Design review of a minibinder against Arabidopsis glutaredoxin-C13

The starting design is a helical minibinder of 67 residues that lays its first two helices against glutaredoxin-C13 from Arabidopsis thaliana.

Target sequence: MDKVMRMSSEKGVVIFTKSSCCLCYAVQILFRDLRVQPTIHEIDNDPDCREIEKALLRLGCSTAVPAVFVGGKLVGSTNEVMSLHLSGSLVPLIKPYQSILY

Starting binder: SGPERLEAELAILLRIIRRIFAQFKRSGDERLKRQAYSLLAVFEFYARDNPEFMREGARIRRELEAA

At one end of the interface, binder Leu6, Glu9, Ile12 and Tyr46 gather around target Cys21, Cys22 and Leu23. Further along helix 1, binder Ile16 and Ile20 meet target Met82, and binder Arg19 and Gln23 reach target Leu86. Helix 2 sets Leu39 and Val42 against target Tyr25, Ala26 and Ile29, while its Arg34 and Gln35 make polar contacts with target Asp33. All structures and binding effects here are model predictions, and experiments might show something different.

The baseline is the best design so far, initially this one, and every edit is to the binder. With glutamine in place of Glu9, predicted binding is reduced. Glutamate hydrogen-bonds to the backbone of target Cys22. Glutamine keeps that bond and adds one to the backbone of target Leu23, but loses touch with target Cys21. A negative charge may suit the start of this target helix better than a neutral amide does.

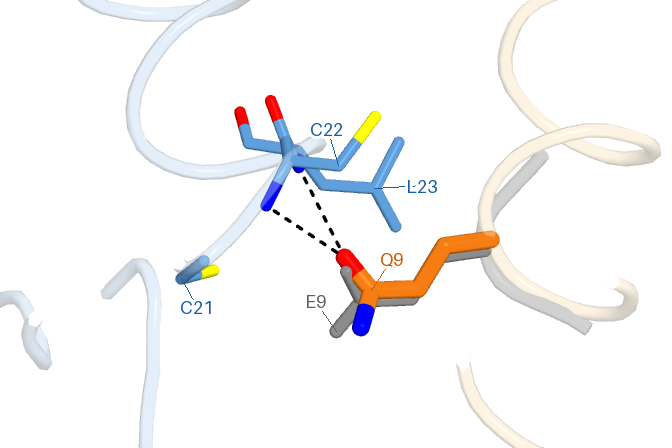
Glutamine in place of Glu9 beside target Cys21, Cys22 and Leu23, with the old side chain gray, the new one orange and target residues blue. Each close-up shows one of several predicted models, with close polar atoms joined by dashes; the text follows the consensus of the predictions, so the two can differ.

The next mutant has glycine in place of Glu9, lysine in place of Gln23, isoleucine in place of Leu32 and aspartate in place of Leu39. Computed binding goes down sharply, and no reliable placement on the target emerges. Plausibly, glycine gives up the contacts around target Cys22, and aspartate brings a charge to the nonpolar target residues Ala26 and Ile29.

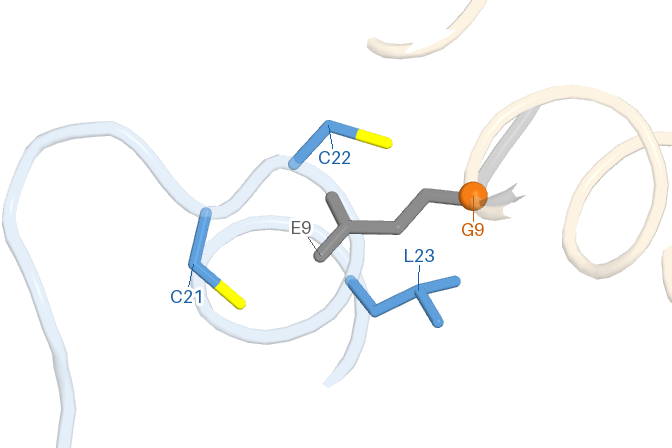
Glycine in place of Glu9, overlaid on the baseline pose near target Cys21, Cys22 and Leu23.

Methionine in place of Glu9, histidine in place of Ile12, isoleucine in place of Arg19 and tyrosine in place of Leu39 are together predicted to be very damaging. The original residues touch the target from Cys22 across to Leu86, so much of the interface changes at once. The new arrangement is too uncertain to single out a cause.

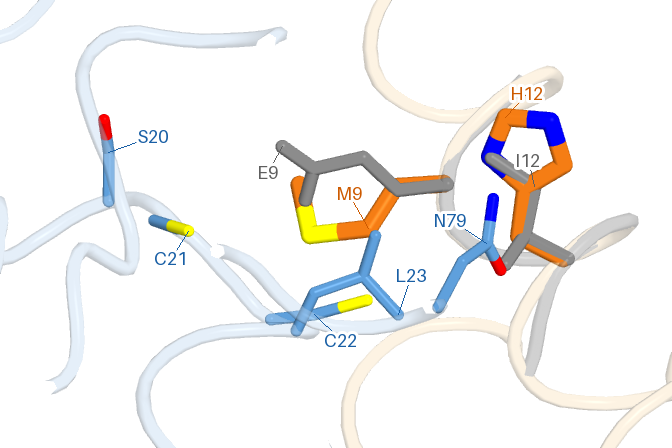
Methionine in place of Glu9 and histidine in place of Ile12, overlaid on the baseline pose near target Cys22, Leu23 and Asn79.

With isoleucine in place of Leu10, serine in place of Leu39, methionine in place of Val42 and phenylalanine in place of Tyr46, predicted binding is greatly reduced. Methionine adds contact with target Ile29, and phenylalanine with target Tyr25. However, the small, polar serine loses leucine's hold on target Ala26 and Ile29, and binder Gln23 loses its hydrogen bond. The missing central packing is a likely contributor.

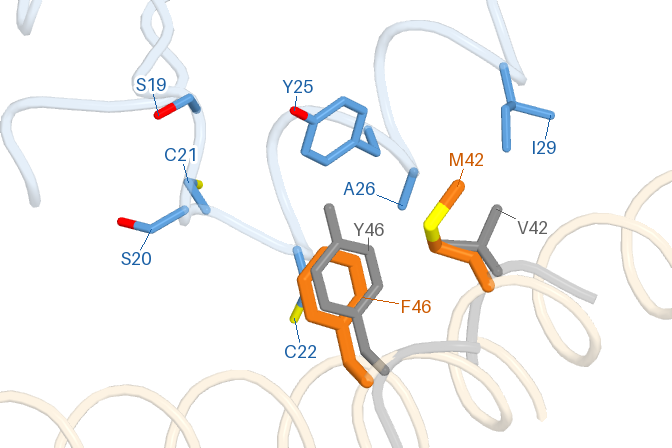
Phenylalanine in place of Tyr46 and methionine in place of Val42, with target Cys22, Tyr25 and Ile29.

Isoleucine in place of Gln35 is predicted to be tolerated, with no gain, so the baseline stays. Glutamine hydrogen-bonds to target Asp33 and His85, whereas isoleucine only rests against the aspartate. Those bonds seem to add little overall, perhaps because water can satisfy the same groups.

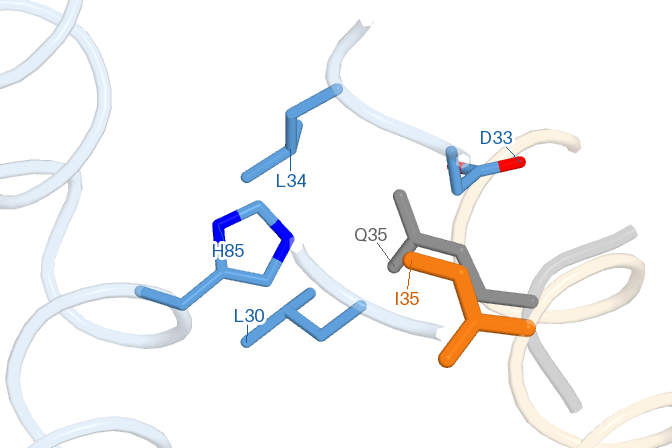
Isoleucine in place of Gln35, with target Leu30, Asp33 and His85.

Another mutant combines valine in place of Glu9, aspartate in place of Arg31, histidine in place of Gln35 and methionine in place of Ser38. Computed binding goes far down, leaving no dependable pose. Valine's side chain cannot hydrogen-bond to target Cys22, and the new aspartate may repel nearby target Asp33.

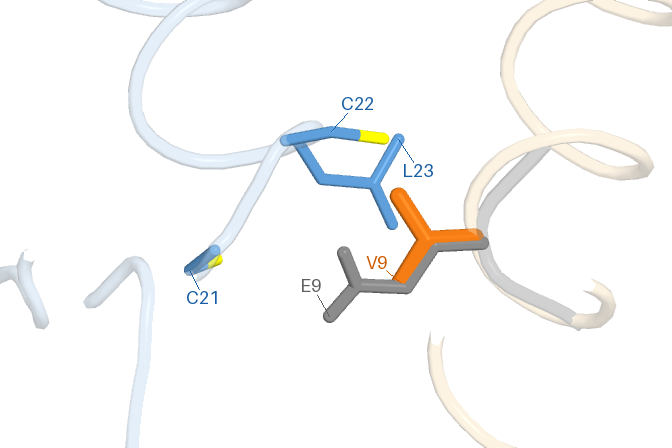
Valine in place of Glu9, overlaid on the baseline pose near target Cys21, Cys22 and Leu23.

Isoleucine in place of Tyr46 greatly reduces predicted binding. Both side chains touch target Cys22, while binder Val42 shifts from target Tyr25 to target Ile29. These modest changes hardly explain so large a loss, though a flat ring may fit here better than a branched chain.

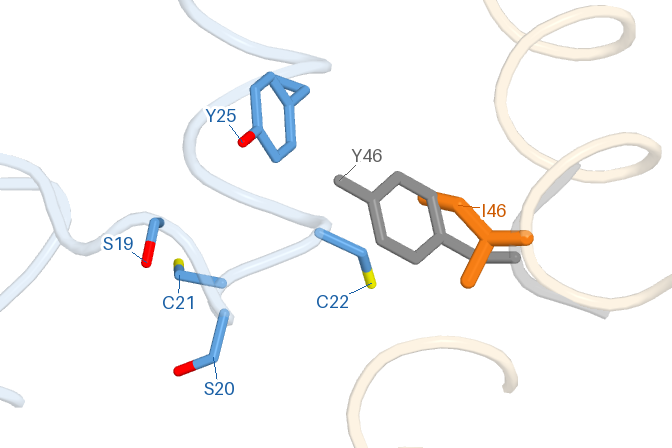
Isoleucine in place of Tyr46, with target Cys21, Cys22 and Tyr25.

With glutamine in place of Glu9, phenylalanine in place of Ile16, lysine in place of Gln23 and phenylalanine in place of Tyr46, predicted binding is improved, and all four edits enter the baseline. Where Ile16 meets only target Met82, the larger Phe16 also reaches target Thr78 and Asn79. Binder Phe46 adds target Tyr25, and binder Lys23 keeps the backbone hydrogen bond to target Leu86. Broader aromatic packing may explain the gain, but no edit can be credited separately. Gln9, unfavorable alone, may simply be carried along.

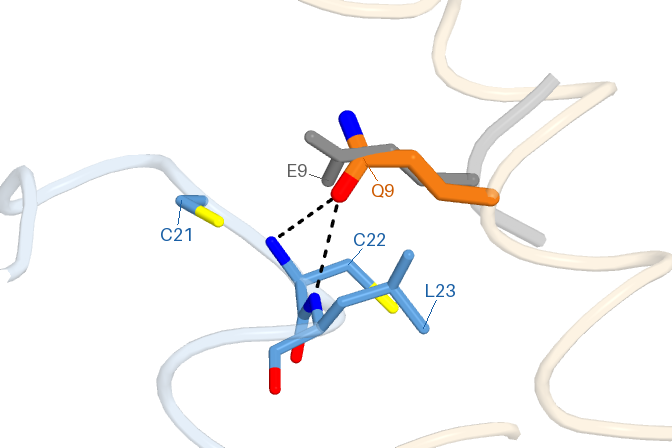
Glutamine in place of Glu9, with target Cys21, Cys22 and Leu23.

Phenylalanine in place of Ile20 is predicted to be advantageous and joins the baseline. In the preceding design, isoleucine only grazes target His85 and Leu86. The ring settles among target Leu30, Met82, His85 and Leu86, and binder Leu39 gains contact with that methionine. Phenylalanine appears to fill a largely nonpolar hollow between two target helices.

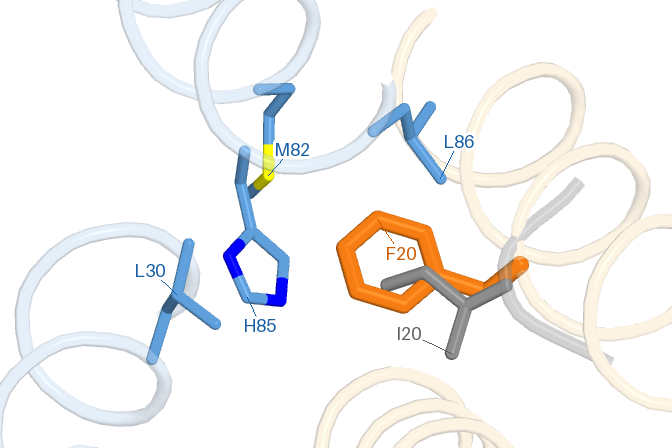
Phenylalanine in place of Ile20, with target Leu30, Met82, His85 and Leu86.

Methionine in place of Leu6, glutamate in place of Phe20, methionine in place of Arg34 and asparagine in place of Phe46 send computed binding steeply down. The mutant has no trustworthy pose. It gives up two interface rings and the salt bridge to target Asp33, and burying glutamate in the hollow would probably be costly.

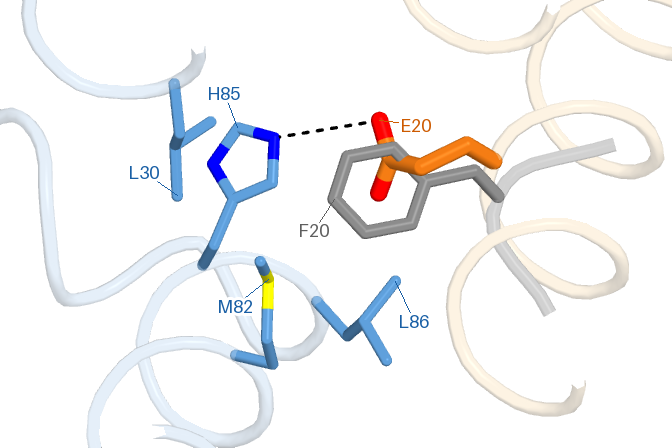
Glutamate in place of Phe20, with target Leu30, Met82, His85 and Leu86.

A mutant with valine in place of Leu6, tryptophan in place of Gln9, glutamine in place of Ser38 and valine in place of Leu39 has greatly reduced predicted binding. Its placement is uncertain. Tryptophan may be too bulky beside the backbone of target Cys22 and Leu23, and valine at position 39 too short to span target Ala26 and Met82.

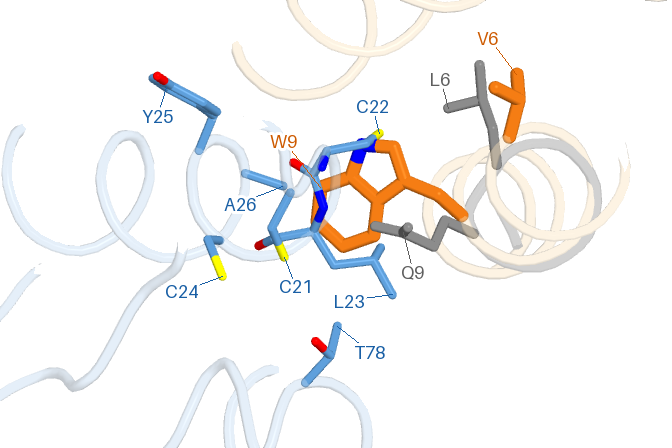
Tryptophan in place of Gln9 and valine in place of Leu6, overlaid on the baseline pose near target Cys22, Leu23 and Thr78.

With leucine in place of Ile12, valine in place of Phe16, asparagine in place of Ser38 and histidine in place of Phe46, predicted binding is essentially unchanged, and the baseline stands. Valine keeps target Met82 but loses target Asn79 and Leu86. In possible compensation, leucine reaches target Thr78 and binder Arg19 hydrogen-bonds to target Ser83. Histidine preserves the contacts with target Cys22 and Tyr25, consistent with a preference for flat rings there.

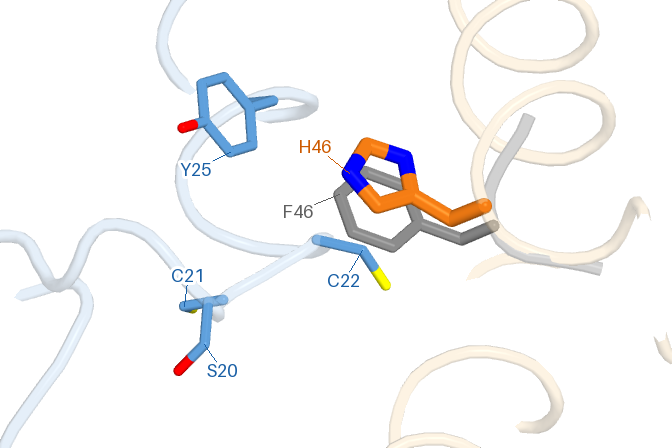
Histidine in place of Phe46, with target Cys22 and Tyr25.

Asparagine in place of Phe20 is predicted to be severely damaging. The small amide retains target Leu86 but loses target Leu30, Met82 and His85, and the distant binder Gln9 loses a hydrogen bond. As a single edit, this is good evidence that the hollow favors a large nonpolar side chain.

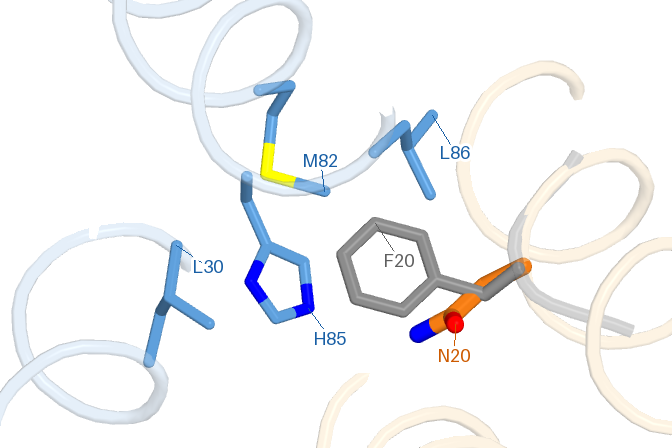
Asparagine in place of Phe20, with target Leu30, Met82, His85 and Leu86.

Glutamate in place of Arg5, leucine in place of Phe16, histidine in place of Gln35 and glycine in place of Glu52 bring computed binding down. Leucine holds only target Met82, histidine hydrogen-bonds to target His85 but not Asp33, and binder Phe20 slips off target Leu30. Since valine at position 16 is tolerated in another combination, losing that ring is an incomplete explanation. Binder positions 5 and 52 make no lasting target contact, though glycine could loosen helix 3.

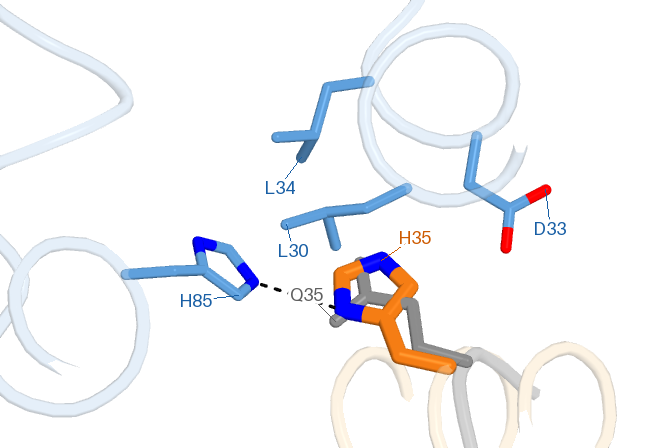
Histidine in place of Gln35, with target Leu30, Asp33 and His85.

With phenylalanine in place of Gln9, valine in place of Phe16, glycine in place of Phe20 and isoleucine in place of Val42, predicted binding is heavily reduced, and the binder finds no clear seat. Glycine would empty the hollow and could weaken helix 1, while phenylalanine cannot reproduce glutamine's hydrogen bonds to the target backbone.

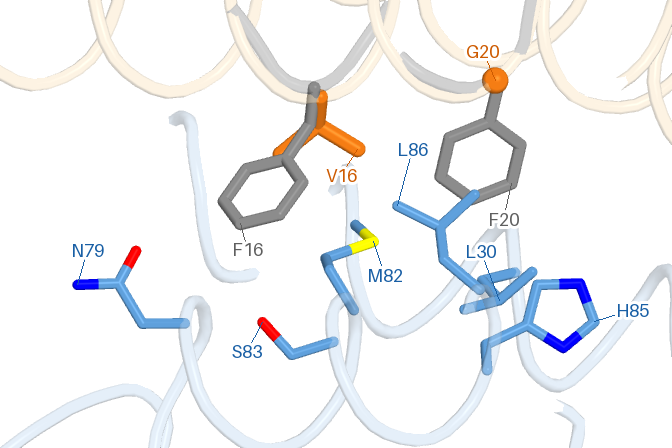
Valine in place of Phe16 and glycine in place of Phe20, overlaid on the baseline pose near target Leu30, Met82 and Leu86.

Methionine in place of Lys23 leaves predicted binding about level and is not adopted. Both long side chains lie against target Leu86, but only lysine hydrogen-bonds to its backbone. That bond appears dispensable when the packing remains.

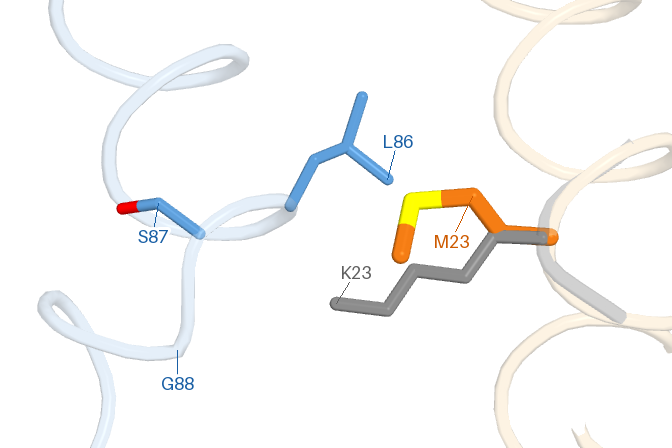
Methionine in place of Lys23, with target Leu86, Ser87 and Gly88.

Serine in place of Gly2, tyrosine in place of Phe16, glutamine in place of Arg19 and glutamate in place of Gln35 are predicted to be tolerated, without displacing the baseline. Tyrosine keeps the ring's contacts and adds a hydrogen bond to target Asn79, and glutamine still touches target Leu86. Target Asp33 loses its salt bridge with binder Arg34 but gains a hydrogen bond from binder Ser38. The gains and losses may cancel.

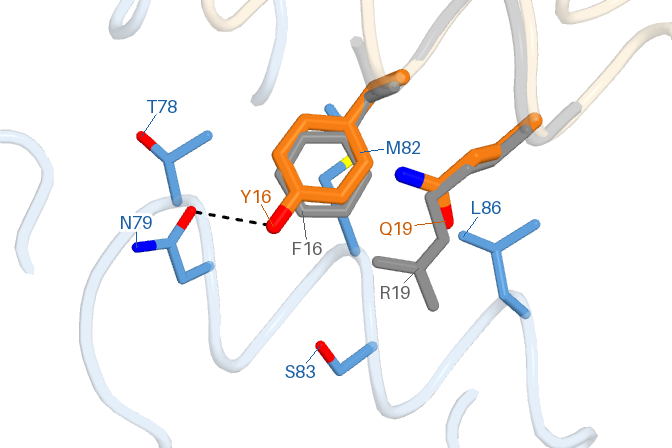
Tyrosine in place of Phe16 and glutamine in place of Arg19, with target Asn79, Met82 and Leu86.

The next mutant carries asparagine in place of Leu10, glutamate in place of Phe16, alanine in place of Val42 and leucine in place of Phe46. Computed binding goes down a long way, and the new contacts cannot be read reliably. A charge beside target Met82 and thinner packing over target Tyr25 are both plausible causes.

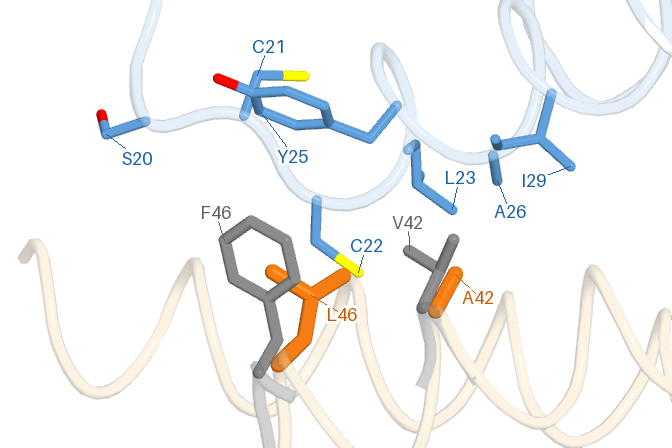
Leucine in place of Phe46 and alanine in place of Val42, overlaid on the baseline pose near target Cys22, Tyr25 and Ala26.

Threonine in place of Glu4, phenylalanine in place of Gln9, alanine in place of Ile12 and asparagine in place of Gln35 are predicted to be highly damaging, with the pose left unresolved. Binder Gln9 and Ile12 both hold target Leu23, so removing the amide and shortening its neighbor may release that end of the interface.

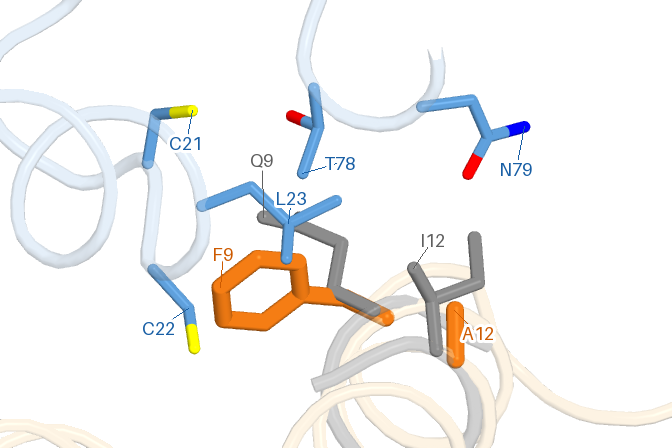
Phenylalanine in place of Gln9 and alanine in place of Ile12, overlaid on the baseline pose near target Cys22, Leu23 and Thr78.

The best design overall differs from the start by Gln9, Phe16, Phe20, Lys23 and Phe46. Its predicted binding is greatly improved, and its interface is modelled with confidence.

Final binder: SGPERLEAQLAILLRFIRRFFAKFKRSGDERLKRQAYSLLAVFEFFARDNPEFMREGARIRRELEAA

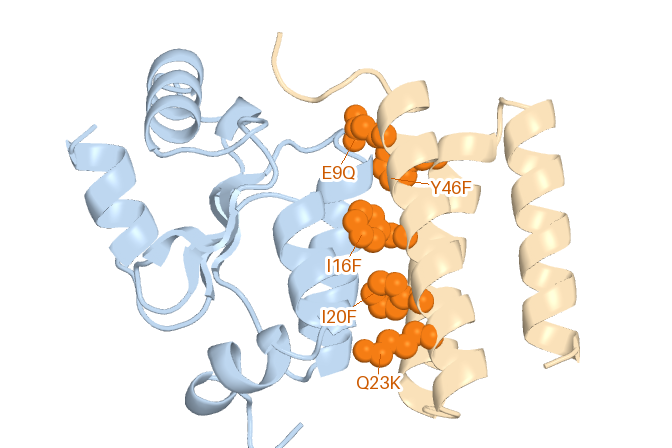
The whole final complex, with the target pale blue, the binder pale orange and the side chains that differ from the start as orange spheres.

Against this target, the predictions favor a nonpolar binder face with a ring toward each end. The clearest preference is for phenylalanine at position 20, among target Leu30, Met82, His85 and Leu86. Position 46, beside target Cys22 and Tyr25, appears to need a flat ring: tyrosine, phenylalanine or, in one combination, histidine. Between them, position 16 covers target Met82 with phenylalanine or tyrosine, though valine can serve alongside other edits. Leu39 is worth keeping, since every mutant replacing it is predicted to bind far worse, although none changes it alone.

At position 9, the predictions favor a side chain that hydrogen-bonds to the target backbone at Cys22, with glutamate ahead of glutamine in the only direct comparison. Positions 23 and 35 are more forgiving and can each trade hydrogen bonds for nonpolar contact. The changes to avoid are a small or polar residue at 20 and loss of the ring at 46. On the weaker evidence of combined edits, the same goes for a nonpolar residue at 9 and a negative charge at 16, 20 or 39.